Engineer: The target is a TNase-like domain-containing protein from Thalassospira.

Target sequence: MALVVIAGGLAIAPVFETDLHKGPAAVIDADTLQINDTRYRLYGVDAVEANQMCRKPDGTPWPCGQQAIVALSSLLRGREVACEAWQGDLRDTYDRLIAICHAGADNLAEWLVKNGWAVADPDANRLYNYTAVERTAKFLGKGIWSGGFEQPQDWRTLQTGKE

Starting nanobody, numbered sequentially along the chain: QVQLQESGGGSVQPGGSLTLSCAASGYINKYSAMGWFRQAPGKENEGVAAIDVPEGPTTYADSVKGRFTISRDNAKDTVYLRMNSLKPEDTAIYYCASRDFDERTNEYKTYWGQGTQVTVSS

Predicted structure:
């Protein structure tokens, strides 16, 4: 079905063509989940890379990528994750389905940003634009905002250029 | 130039509630983040709660999530922190803060209140 009509008539949400995938999720890296045989990339964010190191306020390194994986895995332990494809079956170059994923009331991309594990994509769709959430996380010094870090995209570029 | 004045601090027994208020005077950018920090004796200053715009997203320290609620009323230039289920470890001086982008210097500046004491003891 290409259309979903929201009951109530007074508030028409944008209708997306969706594939609802749900079940226990494995955290591959902070913005990549696996449910059954499908990998999902969380829309609207760029999370720290699995091998990424951040800096504490005193400049000493800490493994922020692994800690983000642990934190998200802890959130999801024993919980069902439900993903909805963003714009149908759009997949990235790594064959991940671009998706909006939830565990109960927790929007996982939002949760990552709120806890300082991801930066928001400022150009994301307004329904899934987490820049205001990012500002609150930065204000409080959550996660990666407690010290210094390279943007995840820059970290990826540095690692690729040094291969 | 911006002045922040906290109120509502005091002493309460464990399990009690308090609501802190932070009134702002002077120029306030309505799109600035505002929030609360606290400093307990012998501890570092820690962020407690932040809010971006009225009815906008909120973020909390893990230690207070589910117990504290931040809200903001731009018509009154006031930020509130409702604190429920208070514990002795919540004892601290609570500071209101506002962080705003200064276009002249192209950087964020932080404005601090003078603090209000919250004491939770049996």
């Amino acid at each position: 079905m290409a259309l979903v009509v929201i009951a109530g008539g007074l508030a028409i949400a944008p209708v997306f063509e969706t594939d609802l995938h749900k079940g226990p999720a494995a955290v591959i890296d902070a913005d990549t989940l696996q449910i059954n045989d499908t990998r999902y990339r969380l829309y609207g964010v760029d999370a720290v890379e699995a091998n990424q190191m951040c800096r504490k306020p005193d400049g000493t390194p800490w493994p922020c990528g692994q800690q983000a994986i642990v934190a998200l895995s802890s959130l999801l332990r024993g919980r069902e994750v439900a993903c909805e494809a963003w714009q149908g079956d759009l997949r990235d170059t790594y064959d991940r389905l671009i998706a909006i994923c939830h565990a109960g009331a927790d929007n996982l991309a939002e949760w990552l940003v709120k806890n300082g594990w991801a930066v928001a994509d400022p150009d994301a769709n307004r329904l899934y634009n987490y820049t205001a959430v990012e500002r609150t996380a930065k204000f409080l010094g959550k996660g990666i905002w407690s010290g210094g870090f390279e943007q995840p995209q820059d970290w990826r570029t540095l690692q690729t250029g040094k291969e | 130039q911006v002045q922040l004045q906290e109120s509502g601090g005091g002493s309460v027994q464990p399990g009690g509630s308090l609501t802190l208020s932070c009134a702002a005077s002077g120029y306030i950018n309505k799109y600035s983040a505002m929030g609360w920090f606290r400093q307990a004796p012998g501890k570092e200053n820690e962020g407690v709660a932040a809010i971006d715009v009225p009815e906008g997203p909120t973020t909390y320290a893990d230690s207070v999530k589910g117990r504290f609620t931040i809200s903001r009323d731009n018509a009154k230039d006031t930020v509130y922190l409702r604190m429920n289920s208070l514990k002795p470890e919540d004892t601290a001086i609570y500071y209101c803060a506002s962080r705003d982008f200064d276009e002249r210097t192209n950087e964020y500046k932080t404005y601090w209140g003078q603090g209000t004491q919250v004491t939770v003891s049996s």

Analyst: Every structure and binding outcome discussed here comes from computational prediction rather than measurement.

Engineer: How would G35R/D52A in the nanobody change the interaction with the target?

Analyst: It would weaken it greatly, by prediction. The binder's Gly35, in CDR1, grazes target Phe139, while its Asp52, in CDR2, lies against target Ala132 and forms a salt bridge with Arg135. The mutant cannot be placed reliably on the target. Arginine may crowd Phe139, but the salt bridge is removed too, so neither edit can be singled out.

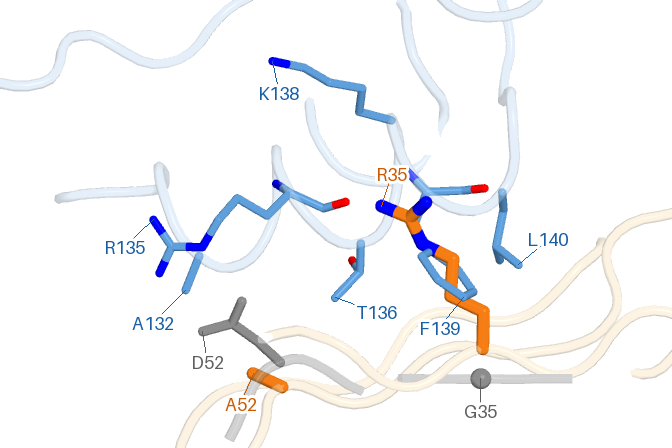
G35R/D52A laid onto the earlier design's pose near target Ala132, Arg135 and Phe139, with old side chains gray, new ones orange and target residues blue. Each close-up shows one of several predicted models, with close polar atoms joined by dashes; a bond that most other predictions lack is treated as absent in the text.

Engineer: Does the P57V mutant retain less affinity than the running best, still the starting design?

Analyst: No, it is predicted to hold more, and P57V is carried forward. Valine in CDR2 rests on target Ala132 and Val133, as proline did. Elsewhere, binder Glu55 reaches target Ala132 and binder Tyr108 hydrogen-bonds to target Lys138, although binder Thr58 loses its backbone bond to target Lys114. Removing proline's rigidity may let the loop settle while preserving a nonpolar contact.

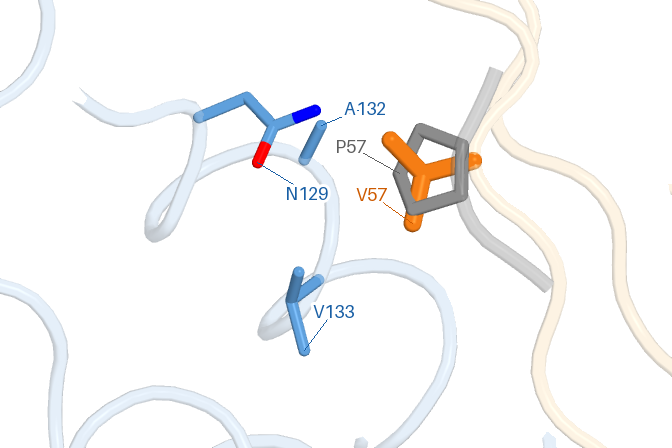
P57V beside target Asn129, Ala132 and Val133.

Engineer: Is the A50S mutant a stronger or weaker binder than the running best?

Analyst: Much weaker, as modelled. Both side chains at this CDR2 position sit against target Thr136, Phe139 and Leu140. Serine probably pays for burying a hydroxyl in those largely nonpolar surroundings. Binder Tyr108 also loses its hydrogen bond, while binder Asn106 gains one to the backbone of target Phe149.

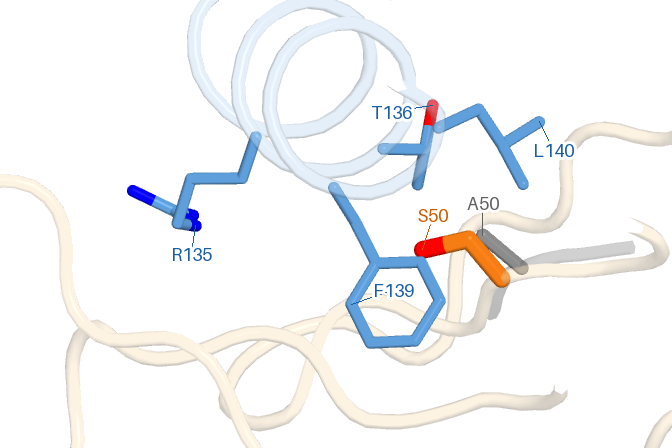
A50S among target Thr136, Phe139 and Leu140.

Engineer: How would S32Y change the interaction?

Analyst: It is expected to weaken it. Binder Ser32, in CDR1, only brushes target Arg135, whereas tyrosine lies against it. However, the hydrogen bond from binder Arg99 to the backbone of target Phe139 disappears. Accommodating the ring may shift the binder, so added contact need not mean a better fit.

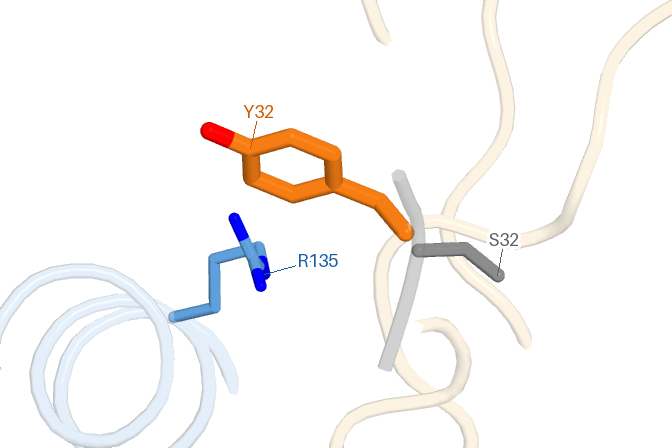
S32Y next to target Arg135.

Engineer: Does D52I/Y108R retain less affinity than the running best?

Analyst: Yes, far less in the prediction. Binder Ile52 touches target Arg135 and Thr136 but cannot replace aspartate's salt bridge. In CDR3, Arg108 loses tyrosine's hold on target Lys138, plausibly because like charges repel. Binder Glu55 now pairs with Arg135, and binder Phe101 meets target Lys138 and Phe139, without making up the loss. Either edit could be responsible.

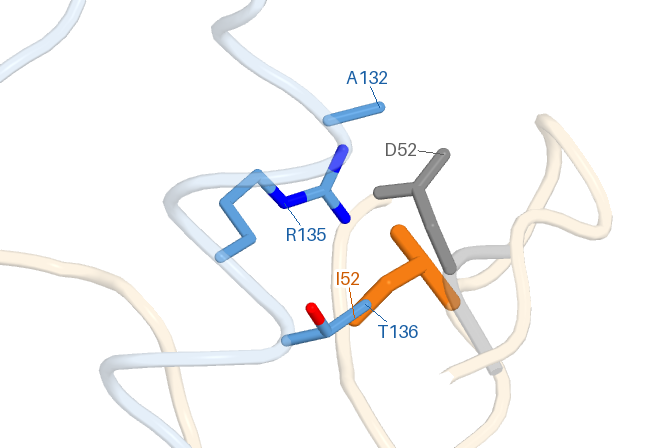
D52I with target Ala132, Arg135 and Thr136.

Engineer: Is Y31Q/A33W a stronger or weaker binder than the running best?

Analyst: Far weaker by prediction, with no dependable binding arrangement. Before these CDR1 edits, Tyr31 skims target Arg135 and Ala33 sits against target Phe139. Tryptophan may be too large for the space around that alanine, though the glutamine could contribute.

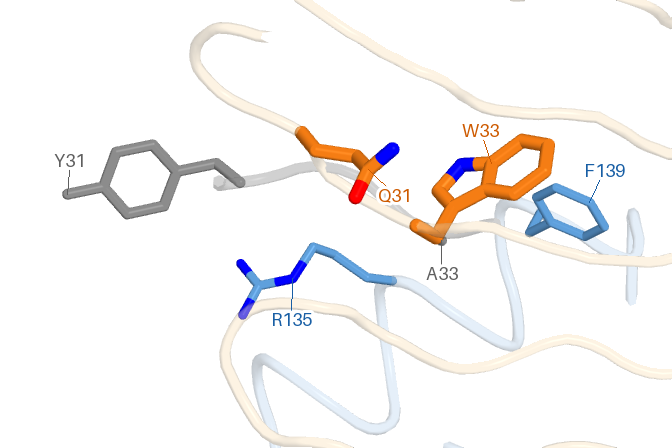
Y31Q/A33W laid onto the earlier design's pose, with target Arg135 and Phe139.

Engineer: What would I51N/A97T do to the interaction?

Analyst: It would sharply weaken the modelled binding, and the mutant's placement is uncertain. Binder Ala97, in CDR3, contacts target Phe139, where a branched, more polar threonine may fit poorly. Binder Ile51 scarcely meets target Thr136, so asparagine there might instead disturb the nanobody's own packing. The two effects cannot be separated.

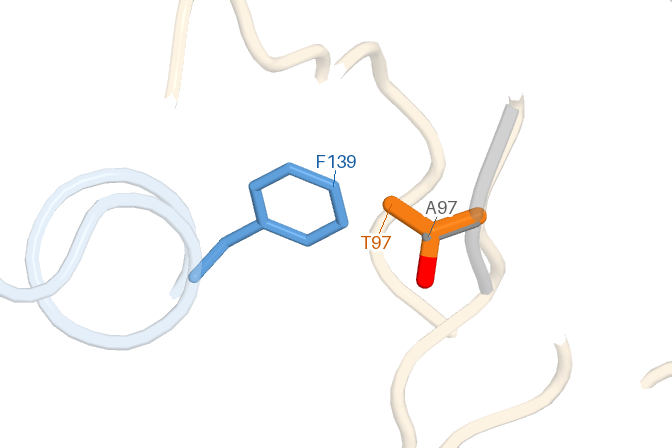
A97T laid onto the earlier design's pose beside target Phe139.

Engineer: Does the P54E mutant retain less affinity than the running best?

Analyst: No, its predicted affinity is higher, so P54E joins P57V. In CDR2, Pro54 simply leans on target Arg135, whereas glutamate forms a salt bridge with it, a likely source of the gain. Binder Thr58 also recovers its backbone bond to target Lys114. Binder Val57 slips off target Ala132 and binder Arg99 loses its hydrogen bond, which suggests that losing that bond does not by itself explain S32Y.

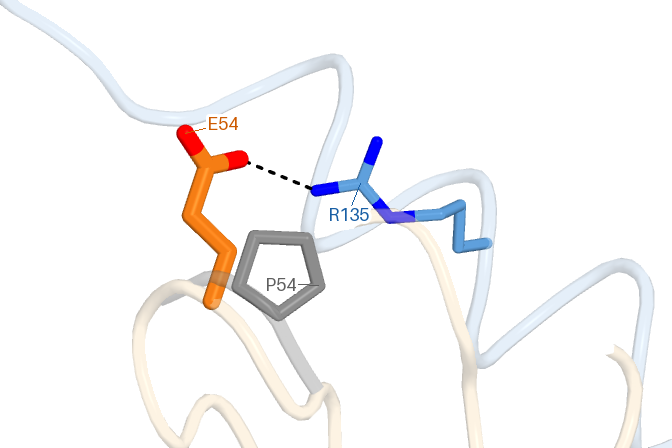
P54E beside target Arg135.

Engineer: Is A33M/E55N stronger or weaker than the running best?

Analyst: Much weaker, as computed. Binder Met33 adds target Thr136 to alanine's contacts with Arg135 and Phe139, but binder Asn55 loses glutamate's close fit against target Asn129 and Ala132. The binder's Glu54 salt bridge and Thr58 backbone bond also go. The long methionine may push the surfaces apart, or the loss of negative charge near Arg135 may hurt.

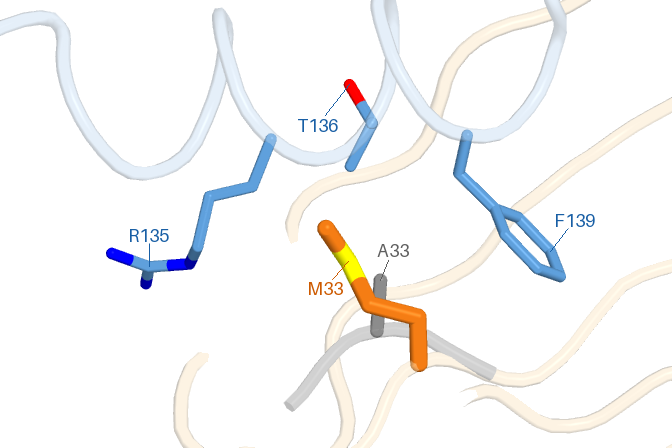
A33M with target Arg135, Thr136 and Phe139.

Engineer: How would M34D/T59S change the interaction?

Analyst: It likely wouldn't change predicted binding, and neither edit is kept. Binder residue 34 only grazes target Phe139 either way. In CDR2, Thr59 contacts target Lys114 and Leu140 and hydrogen-bonds to Thr136, while serine merely brushes them. Binder Val57 and Arg99 regain their lost contacts, which may compensate.

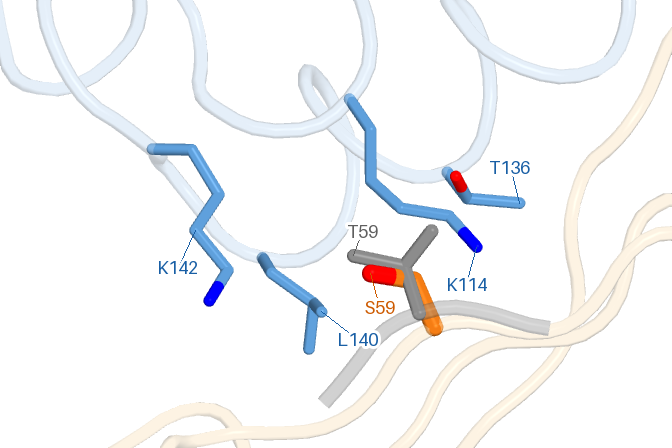
T59S among target Lys114, Thr136, Leu140 and Lys142.

Engineer: Does A33V/D52S retain less affinity than the running best?

Analyst: No, it is expected to hold more, and both edits are carried forward. Binder Val33 reaches target Thr136 as well as Arg135 and Phe139. Binder Ser52 gives up aspartate's salt bridge and hardly touches the target. Arg135 now pairs with binder Glu55 instead of Glu54, and binder Val57 returns to target Ala132. Valine meets the same residues methionine did, so its compact shape may be what suits this spot, but the credit belongs to the pair.

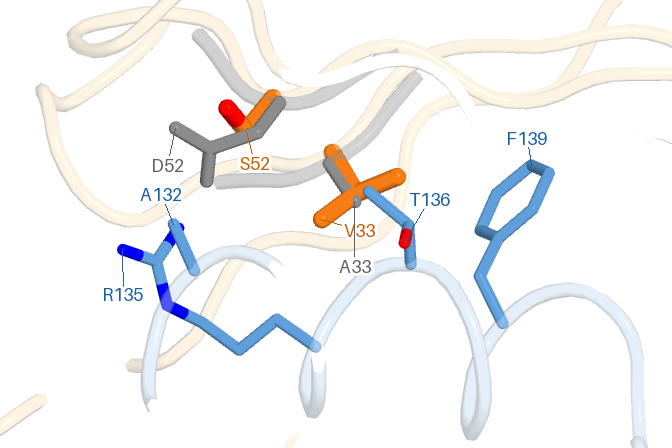
A33V/D52S with target Ala132, Arg135, Thr136 and Phe139.

Engineer: Is the N29S mutant a stronger or weaker binder than the running best?

Analyst: Neither, it is modelled as about on par and is not kept. Neither side chain at this CDR1 position makes a lasting contact with the target. Binder Tyr108 comes away from target Lys138 at no evident cost, suggesting that contact is dispensable.

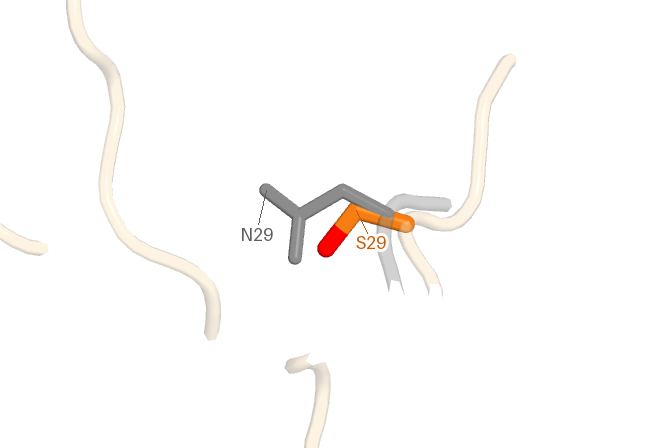
N29S, with no target residue close enough to be drawn.

Engineer: How would S52P change the interaction?

Analyst: It would weaken it greatly, according to the prediction. Proline presses on target Ala132 and Thr136, which serine only skims. Binder Glu55 loses target Ala132 and yields its Arg135 salt bridge to Glu54, while binder Tyr31 trades a backbone hydrogen bond to Arg135 for packing. Proline's constrained backbone probably reshapes CDR2 unfavorably.

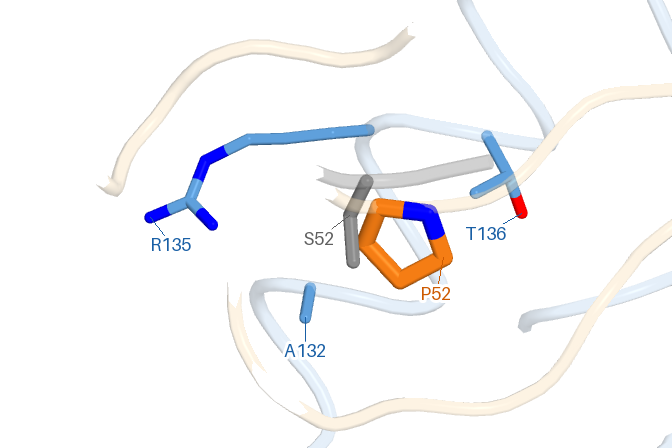
S52P beside target Ala132, Arg135 and Thr136.

Engineer: Does V57I retain less affinity than the running best?

Analyst: No, its computed affinity is about the same, so valine stays. Isoleucine keeps the contacts with target Ala132 and Val133 and extends to Asn129. This patch seems to accept either branched nonpolar side chain, with little reward for the extra carbon.

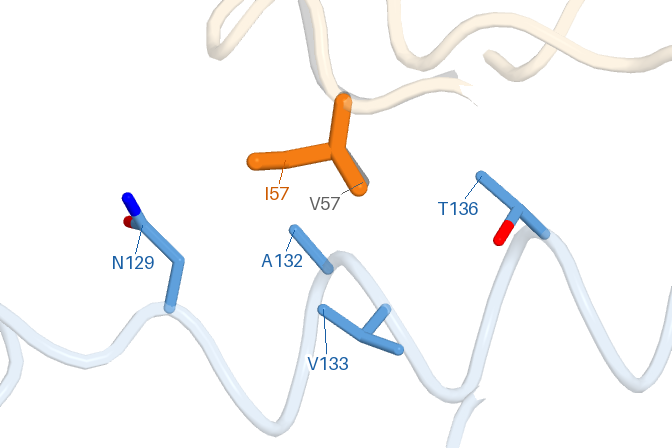
V57I with target Asn129, Ala132, Val133 and Thr136.

Engineer: Is the G35Q mutant stronger or weaker than the running best?

Analyst: Far weaker in the prediction, which finds no convincing way to seat it. Binder Gly35 lies at the edge of target Phe139, and having no side chain probably leaves room for the ring. This single edit suggests that arginine here could have been enough to spoil G35R/D52A.

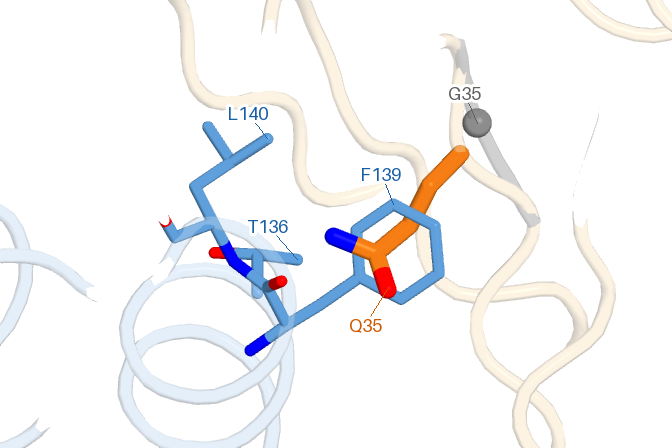
G35Q laid onto the earlier design's pose near target Thr136, Phe139 and Leu140.

Engineer: How would T59S alone change the interaction?

Analyst: It likely wouldn't, as modelled, and threonine stays. Serine preserves the hydrogen bond to target Thr136 but loses the packing against Lys114 and Leu140. Threonine's methyl group therefore seems to add little, in keeping with M34D/T59S.

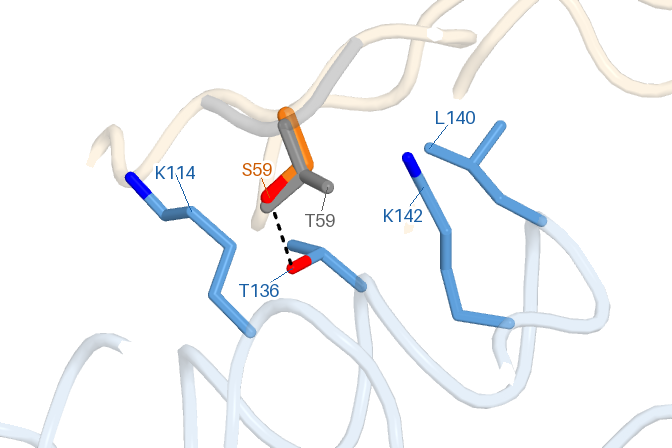
T59S beside target Lys114, Thr136, Leu140 and Lys142.

Engineer: Does R99T retain less affinity than the running best?

Analyst: No, it is predicted to retain about the same, and is not adopted. Threonine in CDR3 lies against target Phe139 as arginine does, so the positive charge appears unnecessary. Binder Tyr108 loses its hydrogen bond to target Lys138, again without a clear penalty.

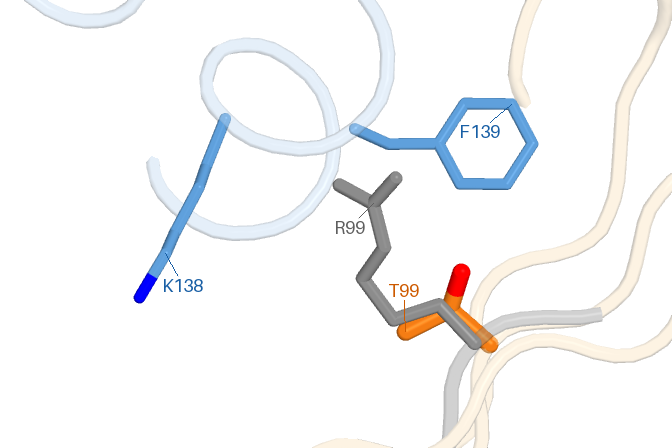
R99T with target Lys138 and Phe139.

Engineer: Is A50P/I51K a stronger or weaker binder than the running best?

Analyst: Much weaker by prediction, with no trustworthy placement. Binder Ala50 nestles against target Thr136, Phe139 and Leu140, while binder Ile51 hardly reaches the target. Proline could distort the strand, and lysine could bring charge into the nanobody's own packing. Either might account for the result.

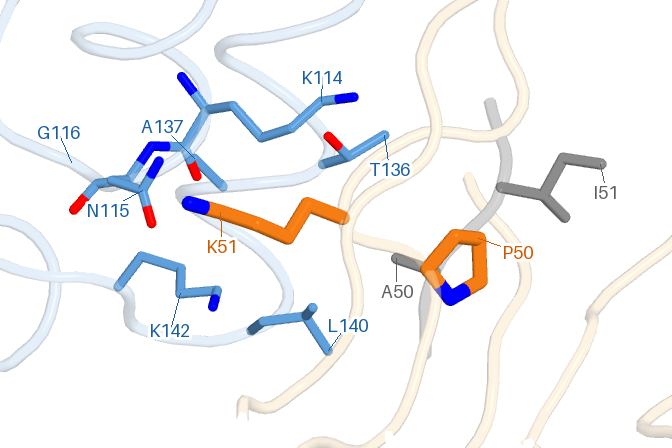
A50P/I51K laid onto the earlier design's pose near target Lys114, Thr136, Leu140 and Lys142.

Engineer: Which design comes out best overall?

Analyst: The one carrying A33V/D52S/P54E/P57V. It is predicted to bind far better than the starting nanobody, and its interface is modelled with confidence.

Final sequence: QVQLQESGGGSVQPGGSLTLSCAASGYINKYSVMGWFRQAPGKENEGVAAISVEEGVTTYADSVKGRFTISRDNAKDTVYLRMNSLKPEDTAIYYCASRDFDERTNEYKTYWGQGTQVTVSS

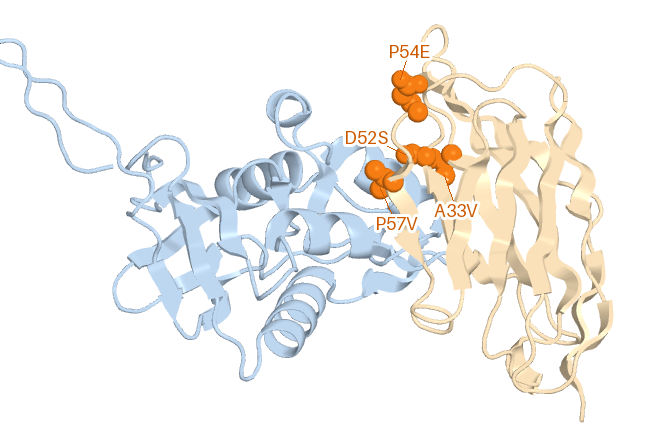
The whole final complex, with the target pale blue, the binder pale orange and the side chains changed by A33V/D52S/P54E/P57V as orange spheres.

Engineer: What does this target want from a binder?

Analyst: The predictions favor a close, largely nonpolar fit along the target helix from Ala132 to Leu140. Its Phe139 is surrounded by binder Val33, Phe37, Ala50, Ala97 and Arg99. In the binder, they favor glycine at 35, alanine at 50, valine at 33 together with serine at 52, and valine or isoleucine at 57.

Around that core, they favor an acidic CDR2 side chain within reach of target Arg135, a role Glu55 fills in the final design. Binder Thr58 bonds through its backbone to target Lys114, and binder Tyr60 and Asp62 hold target Lys142, though no edit tests those three. Binder positions 29 and 59 tolerate serine, and 99 tolerates threonine.

They disfavor long side chains at 35, a hydroxyl at 50, proline at 52 and, less severely, tyrosine at 32. Bulky residues at 33, threonine at 97, proline at 50 and polar residues at 51 also look risky, although that evidence comes only from paired edits.